Mutations in a minibinder against a Streptomyces DUF6415 protein

The surface covered by the binder was formed by two helices of the target, one near each end of its chain, and by the loop following the first of them. Leucines lay in the middle of this patch, with acidic residues and arginines around them. The target was a DUF6415 family natural product biosynthesis protein from Streptomyces syringium, possibly a single domain of it. All structures and effects on binding described here were inferred by computation, and none was observed in an experiment.

Target sequence: MYDDLEAVLGEHADPDRADVEVLTKRFREYLAQLVAISGQCHFRHRGEAATAAGRAHIALGDVTPADFGLARSYLRRLALNTLGLLDVLDEDGG

Starting binder sequence: SYTLKELLEEAAKSDNEALREAAKILRDRYEKDVKEIRNDPDLSRRQKLKKYAELEEAYESIFAKFKDDGLSFSDMEVLIDAVSDALKN

Computed backbone of the complex, before any changes:
């Protein structure tokens, strides 16, 4: 997961068309799993958790764009929502 | 749909001297800010990735304001300084 996040959001990220297709499928799976986990957790800050889960749900509901530039932007949005849910899930330790 | 790198590379080849200069300023400052994130020992891998993404978005917004909204070079430098200062928090 973190190597894939680096490939999309890292300082040297430059995914080609094949990478965008593969990574989009992987991140949709990661995000679906994290949304399911978040629905079963007790959160210290429920408003932030609900916002992150809602944004992730909206992103999962969108159709993957056919245009490469739009598909790449969609992949970035999936990756950013994944980071947002990871932040929320880690805050339960505090 | 274009990345920050693609936007600045195209601007660097423009017939418009102001766009070429803005691209140089933004590229040089972006690279400096990325280096600071990369070398920060207090940031986790996830925190670095989040900051890289926020940085790219911020620089794209500054470039769009310069290109589309008539942002001056002086105001562009102010916004860049604000972005760089925010990275330290």
């Amino acid at each position: 997961m973190y190597d894939d996040l680096e490939a999309v959001l890292g300082e040297h990220a430059d995914p080609d068309r094949a990478d965008v297709e593969v990574l989009t499928k992987r991140f949709r799976e990661y995000l679906a799993q994290l949304v399911a986990i978040s629905g079963q957790c007790h959160f210290r800050h429920r408003g932030e958790a609900a916002t992150a889960a809602g944004r992730a749900h909206i992103a999962l509901g969108d159709v993957t764009p056919a245009d490469f530039g739009l598909a790449r932007s969609y992949l970035r949005r999936l990756a950013l929502n994944t980071l947002g849910l990871l932040d929320v899930l880690d805050e339960d330790g505090g | 749909s274009y990345t920050l790198k693609e936007l600045l590379e195209e601007a660097a080849k423009s017939d418009n001297e102001a766009l070429r200069e803005a691209a140089k300023i933004l590229r040089d400052r972006y690279e400096k800010d990325v280096k600071e994130i990369r070398n920060d020992p207090d940031l986790s891998r996830r925190q670095k990735l989040k900051k890289y993404a926020e940085l790219e978005e911020a620089y794209e917004s500054i470039f769009a304001k310069f290109k589309d909204d008539g942002l001056s070079f002086s105001d562009m430098e102010v916004l860049i300084d604000a972005v760089s200062d925010a990275l330290k928090n």

The 89-residue binder met the target mainly through its third helix. Each mutant was made from the best design so far, called the parent sequence, and compared with it. Mutations always refer to binder residues.

S1N left predicted binding about the same. Serine, in the loop at the binder's N-terminus, lay against target G69 and made a backbone hydrogen bond to target R72. Asparagine kept both and added a hydrogen bond to target S73. A bond at an exposed chain end competes with water, which may be why it brought no clear gain.

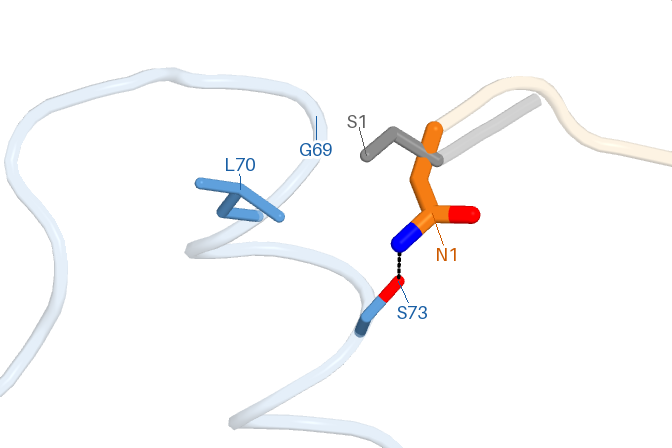
S1N beside target G69, L70 and S73, with the old side chain in gray, the new one in orange and the target residues in blue. Dashes in these pictures mark polar contacts in a single prediction; some don't hold up in repeat predictions, and the text doesn't count them.

E6F+R45I+E56V was disfavored by the calculation. Each mutation traded a charge for a hydrophobic group and removed a salt bridge: binder E6, in the first helix, had paired with target R72, and binder R45 and E56, in the third, with target D3 and R76. Isoleucine still touched target Y2, but the phenylalanine and valine found no lasting partners. Binder E60 took over the pairing with R76, and binder K50 and A53 settled against target L83 and L80. These gains apparently fell short of the losses, which could not be assigned to any one mutation.

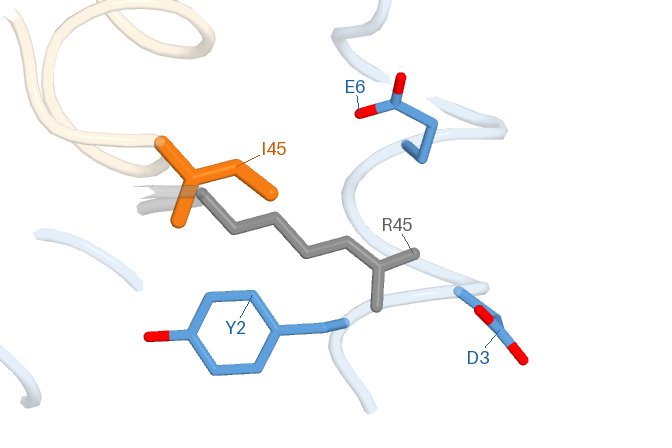
R45I with target Y2, D3 and E6.

With L49V, predicted binding was much weaker, and the complex could no longer be modelled reliably. Leucine had reached from the third helix to target L5, E6 and L9, at the hydrophobic middle of the patch. Valine is shorter and branches next to the backbone, so it probably left that space underfilled. It is also less suited to a helix.

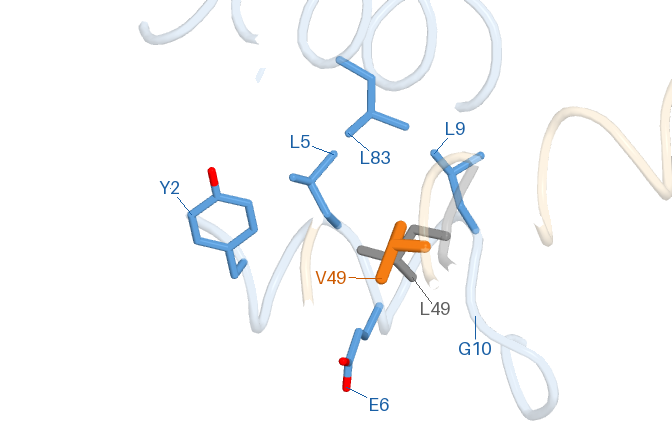
L49V among target Y2, L5, E6, L9, G10 and L83.

The calculation strongly disfavored R45A+R46M+E56W and gave it no dependable placement on the target. Binder R46 had tied the two target helices together, hydrogen bonding to Y2, lying along L83 and L86, and forming salt bridges with D87 and D90. Methionine could imitate its greasy stem but not its charged tip. The other mutations removed the charges that had paired with target D3 and R76, so the individual costs remained unknown.

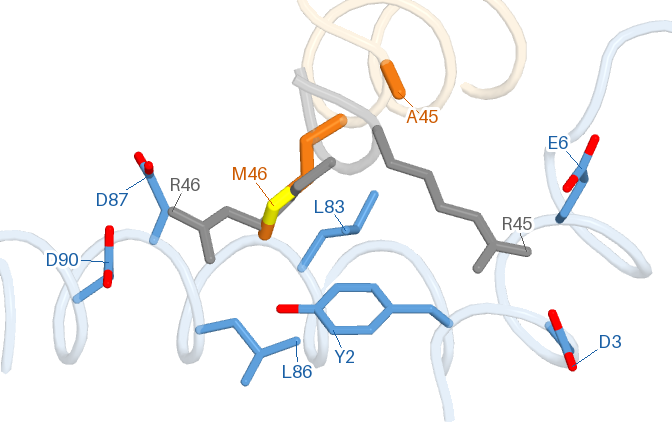
R46M and R45A with target Y2, D3, E6, L83, L86, D87 and D90.

V34H+K50N+A53Y also had far weaker predicted binding, with no well-defined arrangement of the two proteins. Binder V34, in the second helix, had rested against target E11, binder K50 had paired with target D87, and binder A53 had only grazed target L9, R76 and L80. Asparagine gave up the charge, while histidine and tyrosine put rings where small side chains had been. Crowding and the missing salt bridge were both plausible causes.

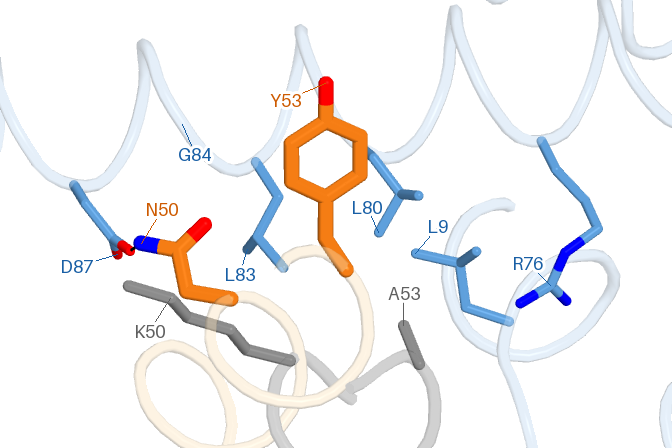
K50N and A53Y with target L9, R76, L80, L83, G84 and D87.

R45V alone was strongly disfavored, and its position on the target was uncertain. Arginine had leaned on target Y2 and paired with target D3, which suggested that a long, positive side chain suited this acidic corner. Yet the earlier triple mutant carrying R45I had lost the same charge and suffered less, so the salt bridge alone did not explain the size of the drop.

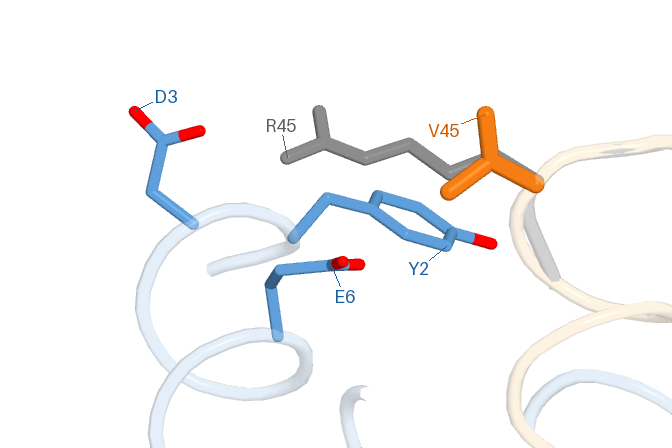
R45V laid onto the earlier design's pose, beside target Y2, D3 and E6.

For V34A+K50R+E56H, predicted binding was stronger. Alanine preserved the contact with target E11. Arginine kept the salt bridge to target D87 and also lay against target L83, using both its charge and its length. Histidine gave up the salt bridge to target R76 and instead hydrogen bonded to the backbone of target E11. Meanwhile binder T3 and K5 engaged D14 in the same target loop. The gain could not be credited to a single mutation, and all three were carried into the new parent sequence.

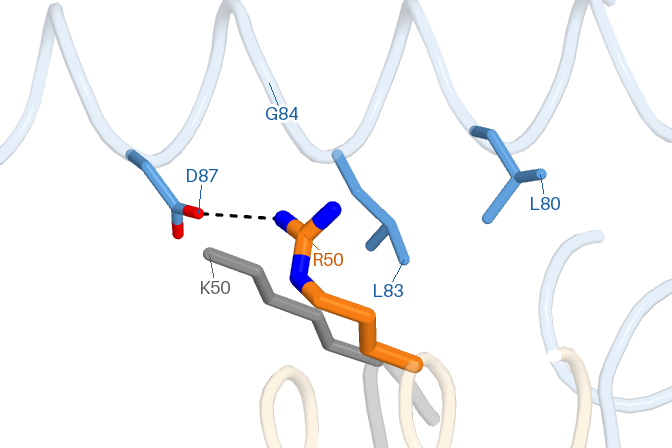
K50R with target L80, L83, G84 and D87.

E6M made no clear difference to the calculation. Binder E6 had paired with target R72 but also sat near the like charge of target D14. Methionine removed attraction and repulsion together and merely brushed D14. Nearby, binder Y2 met target F68, while binder K5 lost its salt bridge to target D14. These effects may have cancelled, and the glutamate was retained.

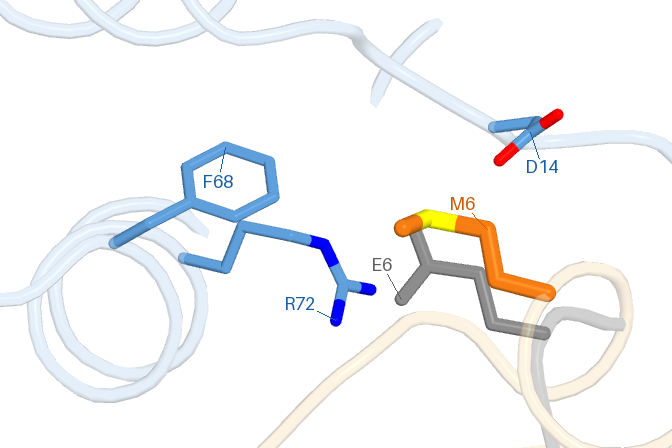
E6M near target D14, F68 and R72.

Y30K was favored by the calculation and entered the parent sequence. Tyrosine, in the second helix, had hydrogen bonded to the backbone of target E11, whereas lysine had no persistent contact with the target. The new contacts appeared near the binder's N-terminus, where T3 nestled against target D14 and D16 and L4 made a backbone hydrogen bond to D14, as contacts with target G69 and R72 loosened. Removing the ring may have let the binder sit differently against the loop, and a positive charge may have suited its acidity. Both explanations were indirect.

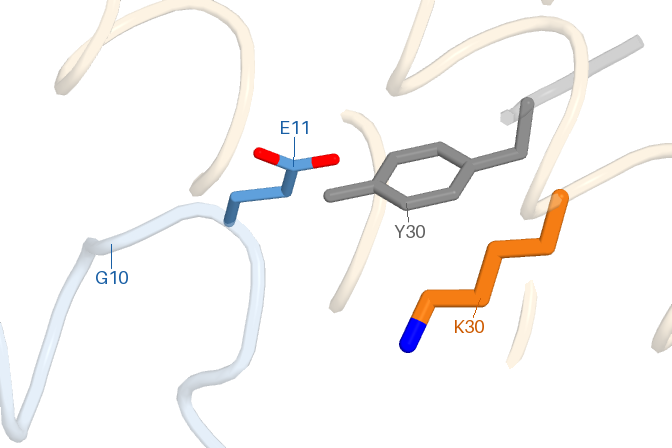
Y30K near target G10 and E11.

Predicted binding was essentially unchanged by D68N. This position in the third helix lay away from the interface, and neither aspartate nor asparagine held on to the target. The mutation was not kept.

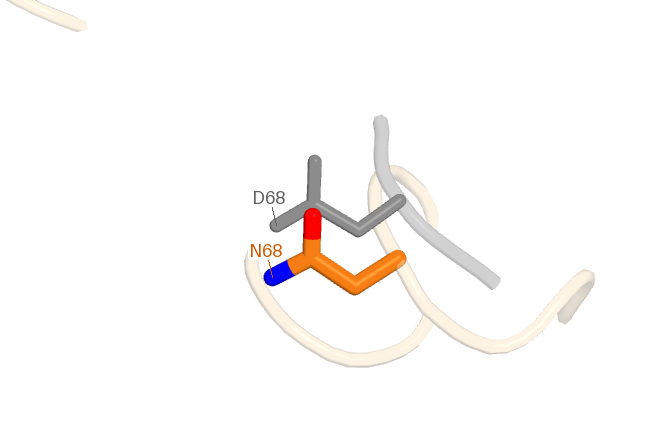
D68N, with no target residue close enough to be drawn.

L49Y came out about level with the parent sequence in the calculation. Leucine had touched target E6, L9 and L83, and tyrosine extended this to target L5 and G10 while hydrogen bonding to target E6. However, binder R45 lost its contact with target Y2 and the salt bridge it now made to target E6, and binder R50 came away from target L83. The ring seemed to fit, but at some expense to its neighbors, and leucine stayed.

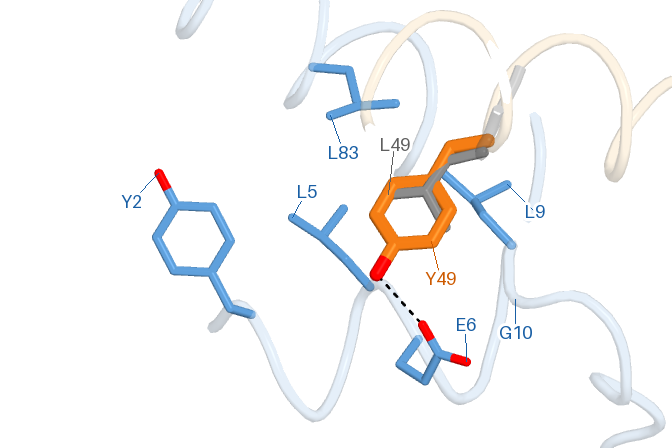
L49Y among target Y2, L5, E6, L9, G10 and L83.

A34R made predicted binding much weaker. Alanine had simply rested on target E11, while arginine kept that contact, added a salt bridge to E11 and reached target H12. The contacts therefore did not explain the outcome. Since valine and alanine had both been accommodated and histidine had appeared in a strongly disfavored mutant, this site may have had little room for bulk.

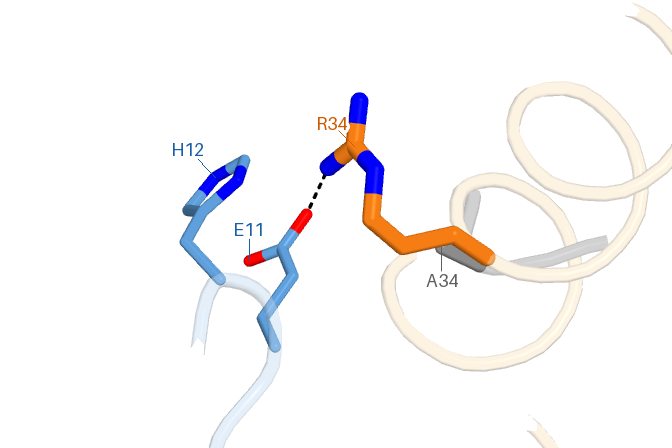
A34R against target E11 and H12.

H56L was heavily disfavored by the calculation. In this parent sequence, histidine hydrogen bonded to the backbone of target G10. Leucine, lacking a polar group, could not do so and made only glancing contact with target R76. Binder L4 and K5 also lost their backbone hydrogen bonds to target D14, and binder T3 left target D16. Histidine thus appeared to help seat the whole target loop. The earlier mutants with valine or tryptophan here were consistent with this, although they carried other mutations.

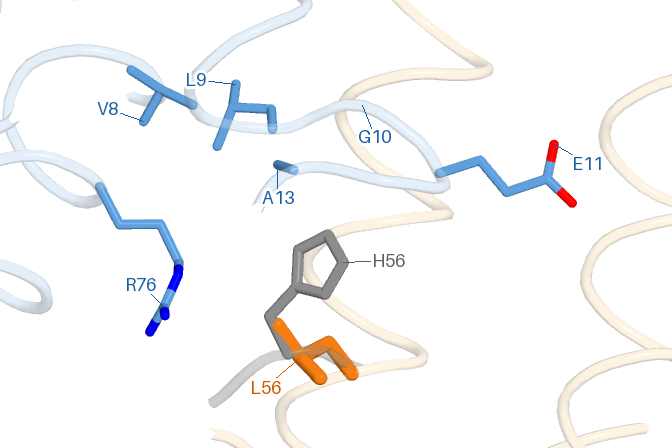
H56L with target V8, L9, G10, E11, A13 and R76.

Predicted binding fell sharply with Y52R, for which no reliable complex emerged. Tyrosine had projected from the third helix to cover target G10 and E11. Glycine leaves the backbone exposed, offering a surface that suits a flat ring. A flexible arginine presumably could not replace that cover, even with acidic residues close by.

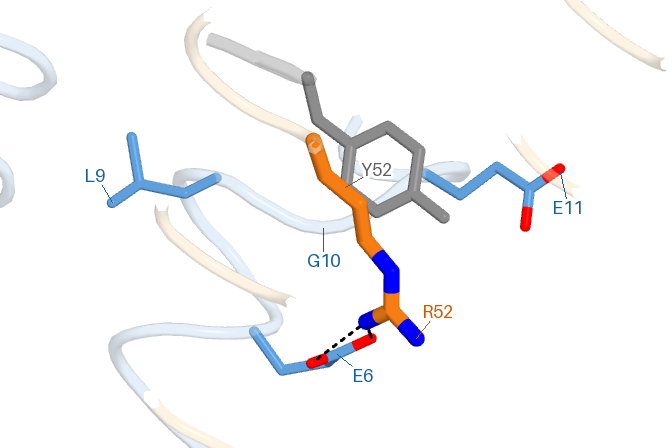
Y52R with target E6, L9, G10 and E11.

K5N+R38F+R45L was strongly disfavored as well, and the calculation left its docking unresolved. Binder R38, in the second helix, had paired with target E11, and binder R45 had paired with target E6 while touching target Y2. Binder K5 had bonded to target D14 through its backbone, which asparagine could in principle still do. Removing positive charges facing an acidic surface was a likely cause, though the mutations were not separated.

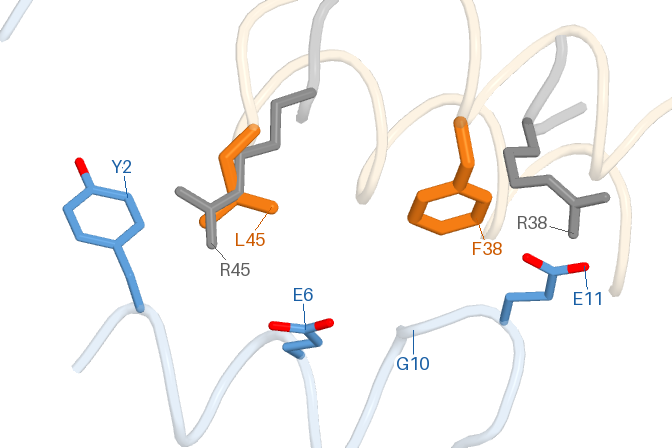
R45L and R38F with target Y2, E6, G10 and E11.

L49F gave stronger predicted binding and was carried forward. Phenylalanine kept leucine's contacts with target E6, L9 and L83 and added target Y2, L5 and G10. Around it, binder Y52 reached target L9, binder H56 met target A13, and binder E60 lay against target R72. Unlike tyrosine, it did not disturb binder R45 or R50. Taken with valine and leucine, this suggested a pocket best filled by a large nonpolar ring, with tyrosine's hydroxyl offsetting the benefit, perhaps by competing for target E6.

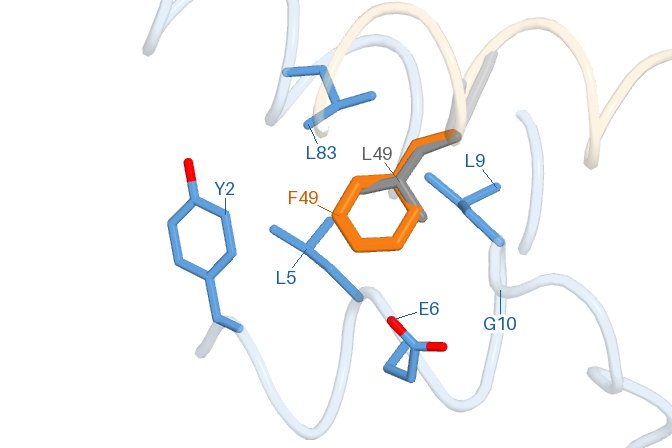
L49F among target Y2, L5, E6, L9, G10 and L83.

With E60D, predicted binding was far weaker. Glutamate, in the third helix, had formed salt bridges with target R72 and R76 and rested against R72. Aspartate kept both bridges and escaped a close approach to the like charge of target D14, but no longer lay against R72. New contacts elsewhere, including binder S1 with target R17 and binder T3 with target F68, hinted that the shorter side chain had shifted the binder. The contacts only partly accounted for so large a loss.

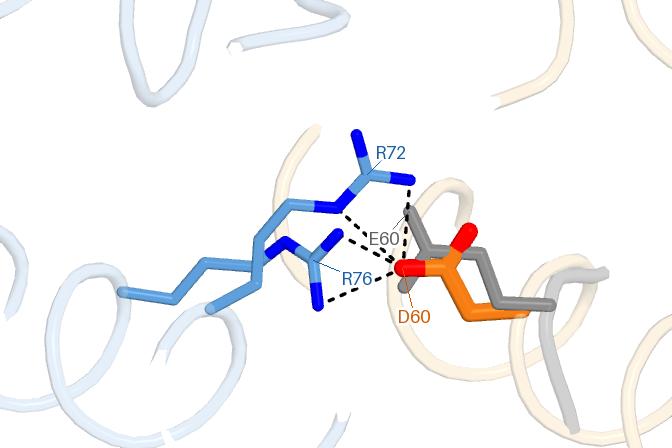
E60D facing target R72 and R76.

The reversion K30Y was strongly disfavored by the calculation. Lysine had no stable partner on the target, and tyrosine restored the hydrogen bond to the backbone of target E11. Binder T3 also gained a hydrogen bond to target D14, while binder E60 stopped resting against target R72. Lysine had now been preferred in both directions, with either leucine or phenylalanine at position 49, although direct contacts did not show why.

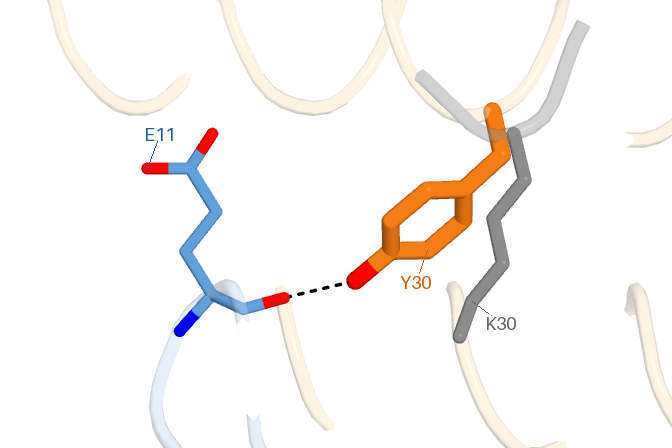
K30Y beside target E11.

The best design overall was Y30K+V34A+L49F+K50R+E56H. Its predicted binding was much stronger than that of the starting binder, and its interface was modelled with confidence.

Final binder sequence: SYTLKELLEEAAKSDNEALREAAKILRDRKEKDAKEIRNDPDLSRRQKFRKYAELHEAYESIFAKFKDDGLSFSDMEVLIDAVSDALKN

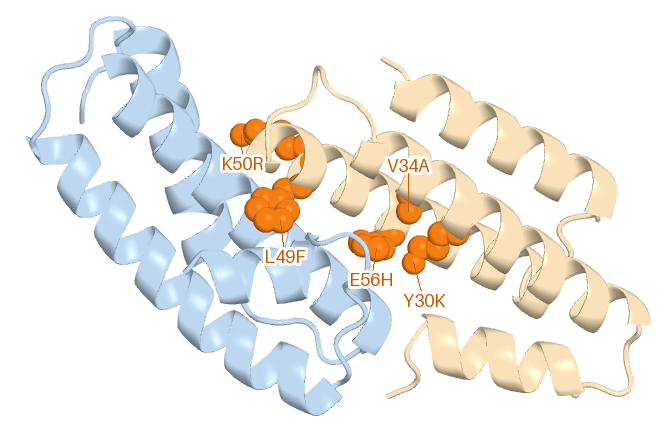
The whole final complex, with the target in pale blue, the binder in pale orange and the side chains that differ from the start as orange spheres.

For this target, the predictions favored a nonpolar center framed by long charged side chains. On the binder's third helix, that meant phenylalanine at 49 between target L5, L9 and L83, tyrosine at 52 over target G10 and E11, and histidine at 56 bonding to the loop backbone. Binder R45, R46 and R50 met target E6, D87 and D90, and binder R38 met target E11, although only R45 among these arginines was tested alone. Opposite target R72 and R76, the preferred design placed binder E57 and E60, with glutamate's full length favored at 60. Binder residues 3 to 5 held the loop at target D14 and D16, and lysine at 30 was favored without a steady contact of its own.

The predictions argued against valine at 45 or 49, arginine at 34 or 52, leucine at 56, aspartate at 60, tyrosine at 30, and replacing several interface charges with hydrophobic groups. The mutations tried at 1, 6 and 68 mattered little on their own. An added hydrogen bond or salt bridge was not enough by itself to strengthen predicted binding.